Target, a DUF1828 domain-containing protein from Companilactobacillus: MSIYNLEKYGLNSFKVSTNAVDEINDGLIFYISKDWSKITDDGYMFNELELMSKKLSVKKRIELCRIFSHFYFCDFDEKTEEIYKKLSPELNLDDVVMSMIQTCTAISTIINYERIGKSND

Starting antibody Fv: VH: QVQLLESGGKLVKPGGSLRLSCAASGFTFSDSEMIWIRQAPGKGLEWISYIPPDGGATIYADSLMGRFTISRDNAKNSLYLQMNSLRTEDTAVYYCAREELVELGGGDGAYVYDHWGQGTLVTVSS VL: DIVMTQSPLSLPVTPGEPASISCRSSQSLLDNGGKINLEWYLQKPGQSPQLLIYLASNRFSGVPDRFSGSGSGTDFTLKISRVEAEDAGVYYCMQDKQFPLTFGGGTKVEIK

Folding the sequences together gives this model.
Amino acid sequence: MSIYNLEKYGLNSFKVSTNAVDEINDGLIFYISKDWSKITDDGYMFNELELMSKKLSVKKRIELCRIFSHFYFCDFDEKTEEIYKKLSPELNLDDVVMSMIQTCTAISTIINYERIGKSND
Amino acid sequence: QVQLLESGGKLVKPGGSLRLSCAASGFTFSDSEMIWIRQAPGKGLEWISYIPPDGGATIYADSLMGRFTISRDNAKNSLYLQMNSLRTEDTAVYYCAREELVELGGGDGAYVYDHWGQGTLVTVSS
Amino acid sequence: DIVMTQSPLSLPVTPGEPASISCRSSQSLLDNGGKINLEWYLQKPGQSPQLLIYLASNRFSGVPDRFSGSGSGTDFTLKISRVEAEDAGVYYCMQDKQFPLTFGGGTKVEIK
């Protein structure tokens, strides 16, 4: 619990506020549904890829989100454009939040790397 | 009528283990979030753990240091607290409580902890 | 963690007189839906806590109208307009905006 705050958010969710930041130094925020079925970025990183890497096709953005989600034990939902992880009784919430942070920061790093590369061109 | 009845509290020695139960009736237990709260003799209230309706990710107070496990069996309308490596400071009355949706009018609502059980006393002493 | 501070710790009251209990939170209890995540509980002698007031100002079902709650942000008050003998006990405020859930230290109301 010390690496994030968990608070009520509306009627049907909790907000997870982390100390981790994305490629523009905004804090990473996740949401947990009230039924505790999953934790999600609510499509934030997929949208960041679209805004920051307009040369990337939709297919390439999907591929990046899938690859990094899988690598850090999360999933990517193509319909909702969410990076998420299913919750279950055997999972420690701290570890789940860390997996979400690792996925999102890896994608932020790719975005930043492309920016540096373009700057040198 | 909503009822929550804790059981299993008794005298145990330090380092021992104990499992508490909370039997629920009068509501759809499988739809409700549940918590455990404790109260040391003559002291205030301390929240100790939370469990979602389907038993998803559980949450614990840091003071427990990983020694307690909350669980539920929705088929039996029962909530459990497994307590290990018990210490004298764990001596308390243990309560379960449910979270329930209350209406605010105009189609608005909020979730609150509206019912507590009667409590079960755990004494940890040599 | 949100720290909840109650005052006074003890409140002797003559029957029929008003009583006022203060609760202060170290952080705002207002959520993004405009709700104030503060509850008041009464623990009568030998009993478990029972809900009196939810969301700072709403009386729970069956709670007499002599109980009222008010406040916003970080400062909250529970008032009893005319204290009765059955109101004796320890009053707790609690926040359920964020984990961990936290309680005030309690205010013991005694009938003189």

The site comprised a largely strand stretch of the target from Asn5 to Leu11, nearby Phe14, and the loops Lys34 to Ser37 and Leu87 to Pro89. Numbering is sequential along each chain; antibody residues are marked heavy or light. Every structure and outcome here was computed, and none was measured.

In the starting design, heavy CDR-H2 packed around target Trp36, heavy Glu33 and Glu99 formed salt bridges with target Lys34, and light CDR-L3 ran along target Leu6 to Lys8. Each mutant was built on, and compared with, the best design so far, called the template.

Heavy Gly56Tyr left computed binding about level. This CDR-H2 glycine had only grazed target Trp36, Ser88 and Pro89, whereas tyrosine packed against Leu87, Ser88 and Pro89. The added contact brought no clear benefit, and the swap was dropped.

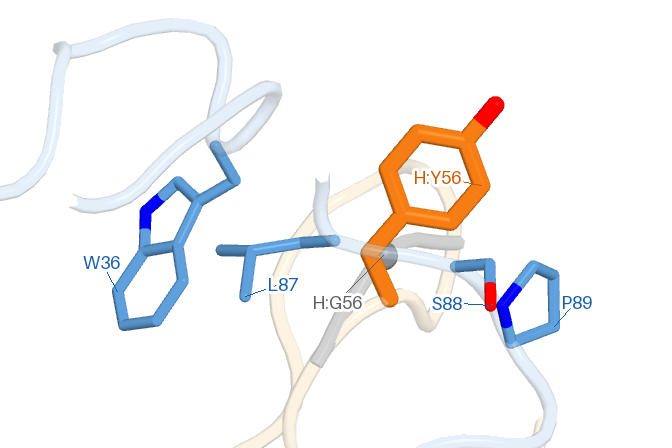
Heavy Gly56Tyr beside target Trp36, Leu87, Ser88 and Pro89, with the old side chain gray, the new one orange and target residues blue. Here and below, any dashes link polar atoms that lie close in one sampled model; the discussion ignores those that don't recur across predictions.

Heavy Ile59Ser + Glu99Pro was predicted to destabilize the complex severely. Ile59 had packed on target Met1, Trp36 and Leu93, and Glu99, in CDR-H3, had paired with target Lys34. The mutant could not be placed reliably. Losing either the hydrophobic bulk or the charge could have been responsible.

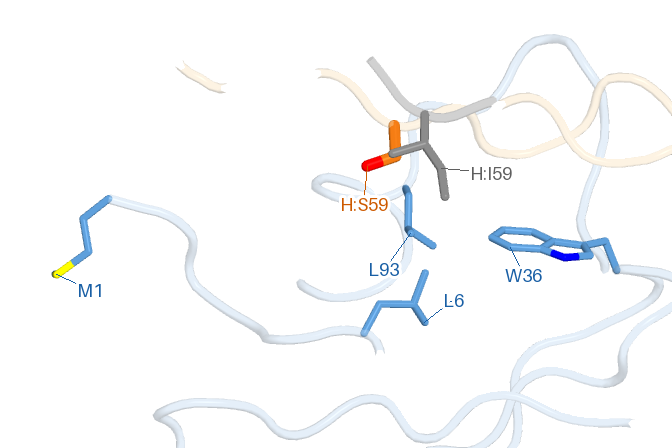
Heavy Ile59Ser with target Met1, Leu6, Trp36 and Leu93.

With heavy Tyr50Phe, computed binding hardly moved. Phenylalanine kept this CDR-H2 position's packing on target Trp36 but gave up the hydrogen bond to it, suggesting that the hydroxyl contributed little. The template kept its tyrosine.

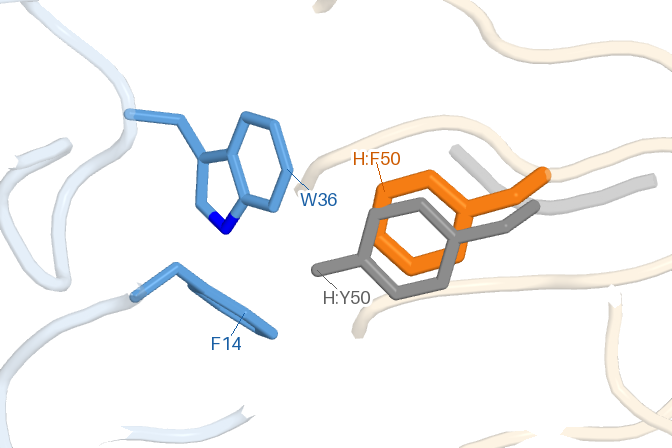
Heavy Tyr50Phe with target Phe14 and Trp36.

Computed binding went down with heavy Ala57Ser + Ile59His. Both original CDR-H2 residues had packed on target Trp36 and Leu93, with Ile59 also reaching Met1. The mutant's pose was uncertain. Polar side chains may suit this hydrophobic patch poorly, though the two effects could not be separated.

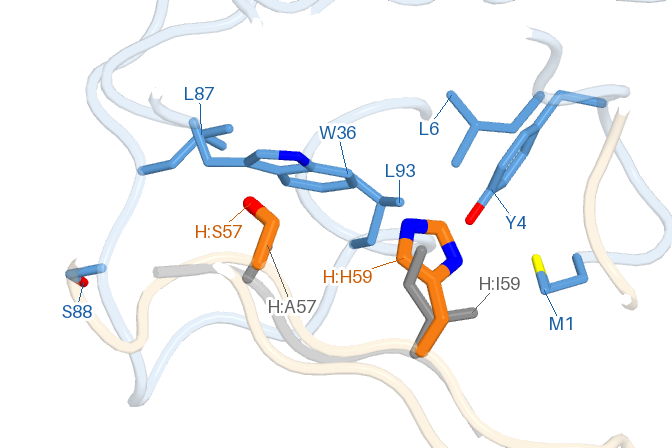
Heavy Ile59His + Ala57Ser, laid onto the template's pose, with target Met1, Tyr4, Leu6, Trp36, Leu87, Ser88 and Leu93.

Heavy Pro52Val + Leu101Gly sent computed binding sharply down. Pro52, in CDR-H2, had rested on target Trp36, while Leu101, in CDR-H3, had brushed target Leu11. No dependable pose emerged, and this mutant alone could not show which swap did the damage.

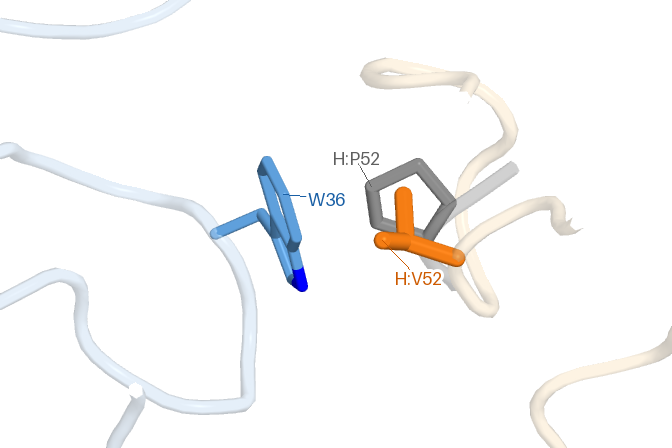
Heavy Pro52Val with target Trp36.

For heavy Tyr111Pro, the prediction was a greatly destabilized complex. This CDR-H3 tyrosine had packed on target Leu11 and Lys34 and made a backbone hydrogen bond to Lys8. The mutant had no trustworthy pose. Proline removes both the aromatic ring and the backbone NH, and it may also have distorted the loop.

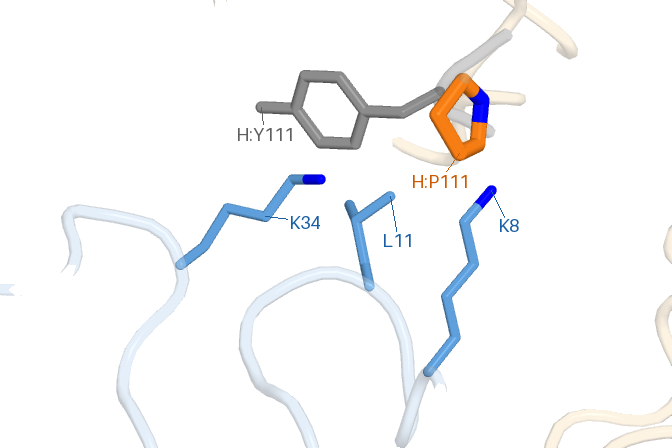
Heavy Tyr111Pro, laid onto the template's pose, with target Lys8, Leu11 and Lys34.

Heavy Pro52Gly + Gly56Pro made little difference to computed binding. Position 52 lost its packing on target Trp36, and heavy Ala57 lost target Leu93, while the new proline settled against target Leu87, Ser88 and Pro89. Gains and losses may have cancelled. Pro52 appeared replaceable in this combination, but the template stood.

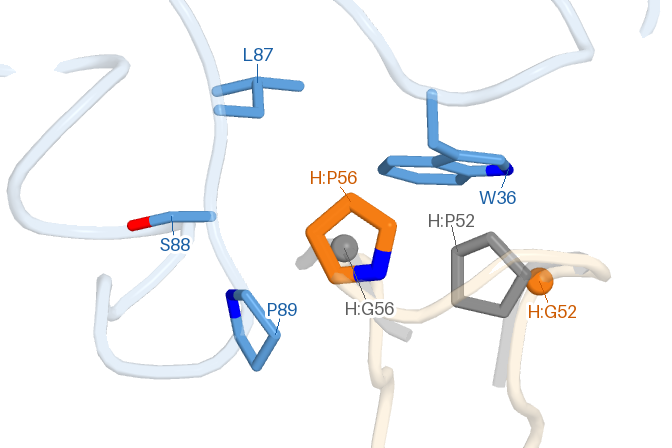
Heavy Gly56Pro + Pro52Gly with target Trp36, Leu87, Ser88 and Pro89.

Light Leu101Phe was predicted to stabilize the complex. The CDR-L3 leucine had made no lasting contact with the target, but phenylalanine packed on target Lys8, whose long aliphatic stem can lie against a ring. Light Asp96 also gained a backbone hydrogen bond to Lys8 as heavy Tyr111 lost its own, and light Gln98 picked up target Asn5. A better seating of CDR-L3 was a plausible cause. This mutant became the template.

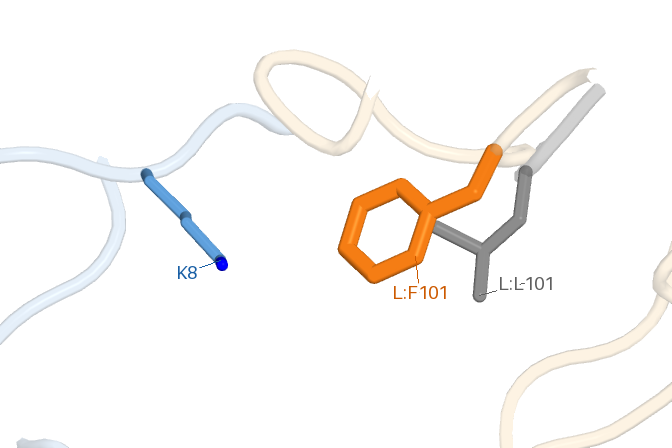
Light Leu101Phe with target Lys8.

Computed binding went up with heavy Gly56Ala. Where glycine had skimmed target Ser88 and Pro89, the alanine methyl packed on Leu87 and Ser88. Tyrosine had reached the same loop on the earlier template without a gain, so a compact fit may have mattered more than the amount of contact. The swap was carried forward.

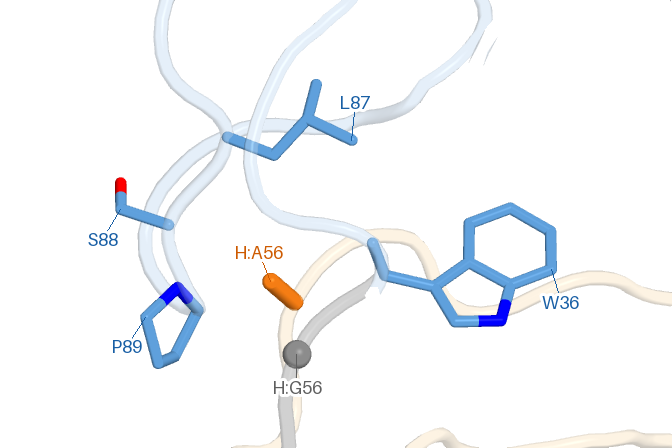
Heavy Gly56Ala with target Trp36, Leu87, Ser88 and Pro89.

Light Asp96Arg brought computed binding down steeply. The CDR-L3 aspartate had held target Lys8 through a salt bridge and a backbone hydrogen bond, whereas arginine scarcely reached it. Light Asp31 formed a salt bridge with that lysine and light Asn37 a hydrogen bond, and heavy Tyr50 regained a hydrogen bond to target Trp36. None of this appeared to offset the charge reversal.

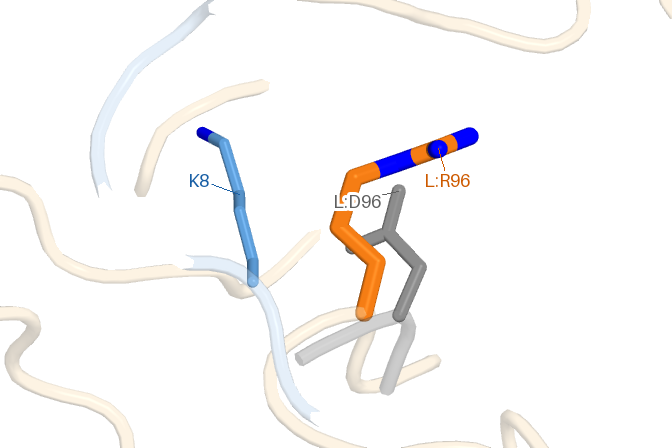
Light Asp96Arg with target Lys8.

Light Asp96Lys was predicted to destabilize the complex heavily. Again the bonds from this position to target Lys8 vanished, leaving a glancing contact, although heavy Tyr50 bonded to target Trp36. The agreement between arginine and lysine suggested that a positive charge was poorly suited to facing Lys8. Asp96 stayed.

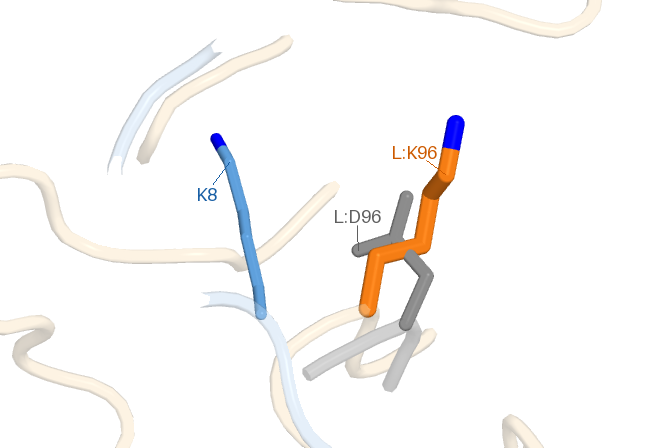
Light Asp96Lys with target Lys8.

Heavy Asp54Asn + Thr58Lys raised computed binding. In CDR-H2, Asp54 had only grazed target Pro89, but asparagine hydrogen-bonded to the backbone of target Asp35 and Trp36. Its amide can donate hydrogen bonds, which a carboxylate cannot, and carries no charge to repel Asp35. Position 58 merely traded a faint contact with target Leu93 for one with Pro89. Heavy Tyr50 also regained its bond to Trp36, and light Asp96 added packing on target Lys8. The contacts pointed toward Asn54, but neither swap was tested alone, and both entered the template.

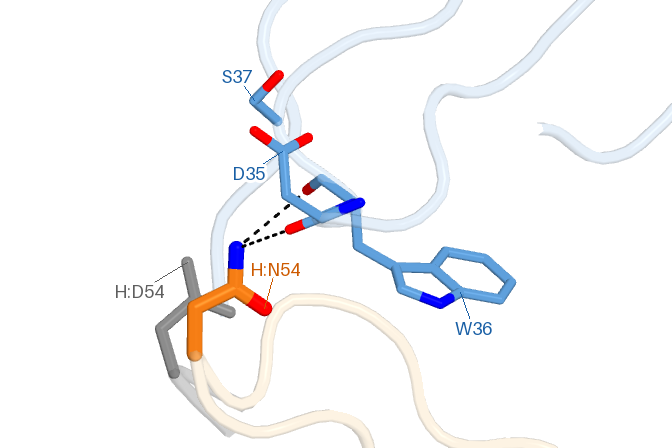
Heavy Asp54Asn with target Asp35, Trp36 and Ser37.

Under heavy Ala56Ile, computed binding went down. Isoleucine kept alanine's packing on target Leu87 and Ser88 and added Trp36 and Pro89, but heavy Asn54 lost its hydrogen bond to the Trp36 backbone. The branched side chain may have nudged CDR-H2 out of position. As with tyrosine, extra bulk here brought no advantage.

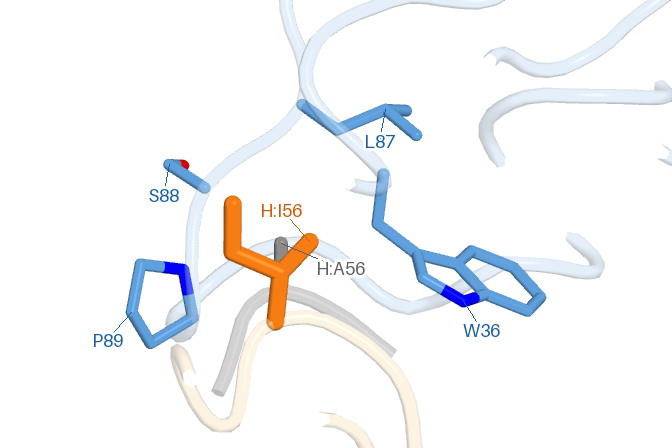
Heavy Ala56Ile with target Trp36, Leu87, Ser88 and Pro89.

Heavy Leu101Ala produced a large drop in computed binding. In this template the leucine packed on target Leu11, and alanine made no stable target contact. Light Asp96 also lost its packing on target Lys8, as did light Gln98 on Asn5. The leucine thus seemed to support the wider interface, consistent with the earlier double mutant that had glycine here.

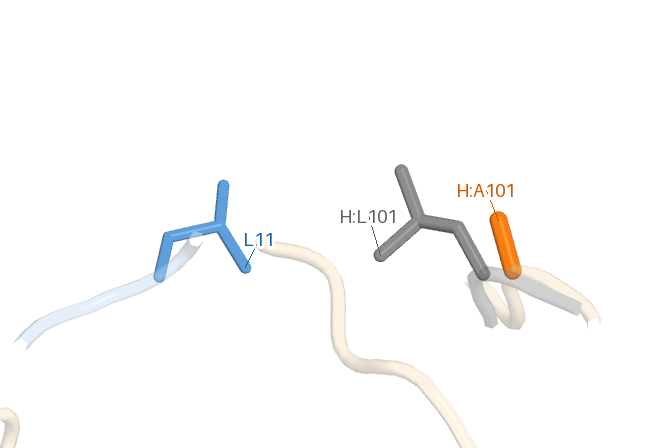
Heavy Leu101Ala with target Leu11.

Computed binding was essentially unchanged by heavy Asp108Glu. Both acids at this CDR-H3 position made only marginal contact with target Leu11, so the extra methylene apparently found nothing to engage. The swap was not kept.

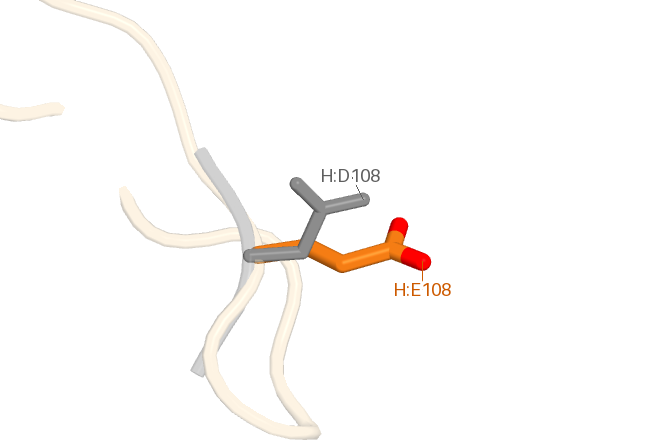
Heavy Asp108Glu, with no target residue close enough to be drawn.

Heavy Tyr111His was predicted to destabilize the complex. Histidine still packed on target Leu11 and Lys34 and added a hydrogen bond to the Leu11 backbone, but the light Asp96 packing on target Lys8 and light Gln98 packing on Asn5 disappeared. Taken with the proline result, this suggested that the larger tyrosine ring helped seat the interface.

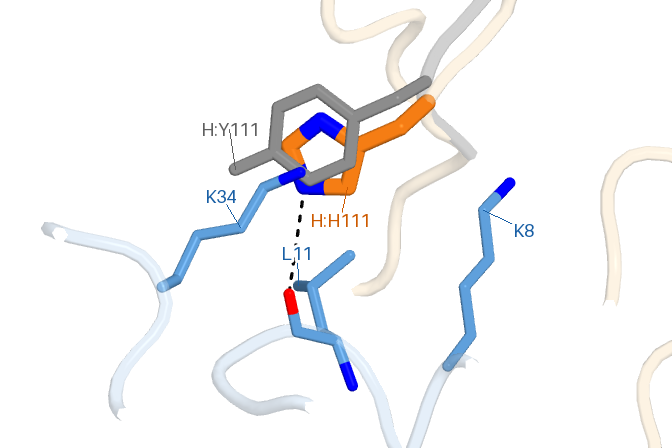
Heavy Tyr111His with target Lys8, Leu11 and Lys34.

The best design overall carried light Leu101Phe and heavy Asp54Asn + Gly56Ala + Thr58Lys. Its computed binding was far above that of the start, and its interface was predicted with confidence.

Final design: VH: QVQLLESGGKLVKPGGSLRLSCAASGFTFSDSEMIWIRQAPGKGLEWISYIPPNGAAKIYADSLMGRFTISRDNAKNSLYLQMNSLRTEDTAVYYCAREELVELGGGDGAYVYDHWGQGTLVTVSS VL: DIVMTQSPLSLPVTPGEPASISCRSSQSLLDNGGKINLEWYLQKPGQSPQLLIYLASNRFSGVPDRFSGSGSGTDFTLKISRVEAEDAGVYYCMQDKQFPFTFGGGTKVEIK

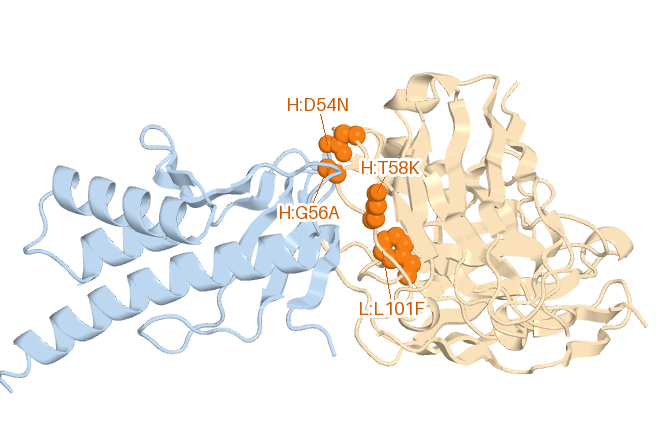
The whole final complex, with the target pale blue, the antibody pale orange and side chains that differ from the start as orange spheres.

The predictions favored a binder that met both target lysines with acids: light Asp96 at Lys8, and heavy Glu33 and Glu99 at Lys34, though neither glutamate was tested alone. Target Leu11 called for substantial hydrophobic partners, heavy Leu101 and Tyr111. Target Trp36 was enclosed by heavy Tyr50, Pro52, Ala57 and Ile59, with phenylalanine serving about equally at 50. A small side chain at heavy 56 suited target Leu87 and Ser88, and the neutral amide of heavy Asn54, introduced with Lys58, matched the backbone of target Asp35 and Trp36.

Along the target strand, light Lys97 and Phe99 supplied backbone hydrogen bonds to Lys8 and Leu6, and light Asn32 engaged Tyr9 and Gly10. Phenylalanine was favored over leucine at light 101, although its direct contact with target Lys8 did not persist in the final model.

The predictions argued against a positive charge at light 96, a shortened side chain at heavy 101, proline or histidine at heavy 111, and isoleucine at heavy 56. Polar swaps at heavy 57 and 59 also looked unfavorable, but were seen only in double mutants.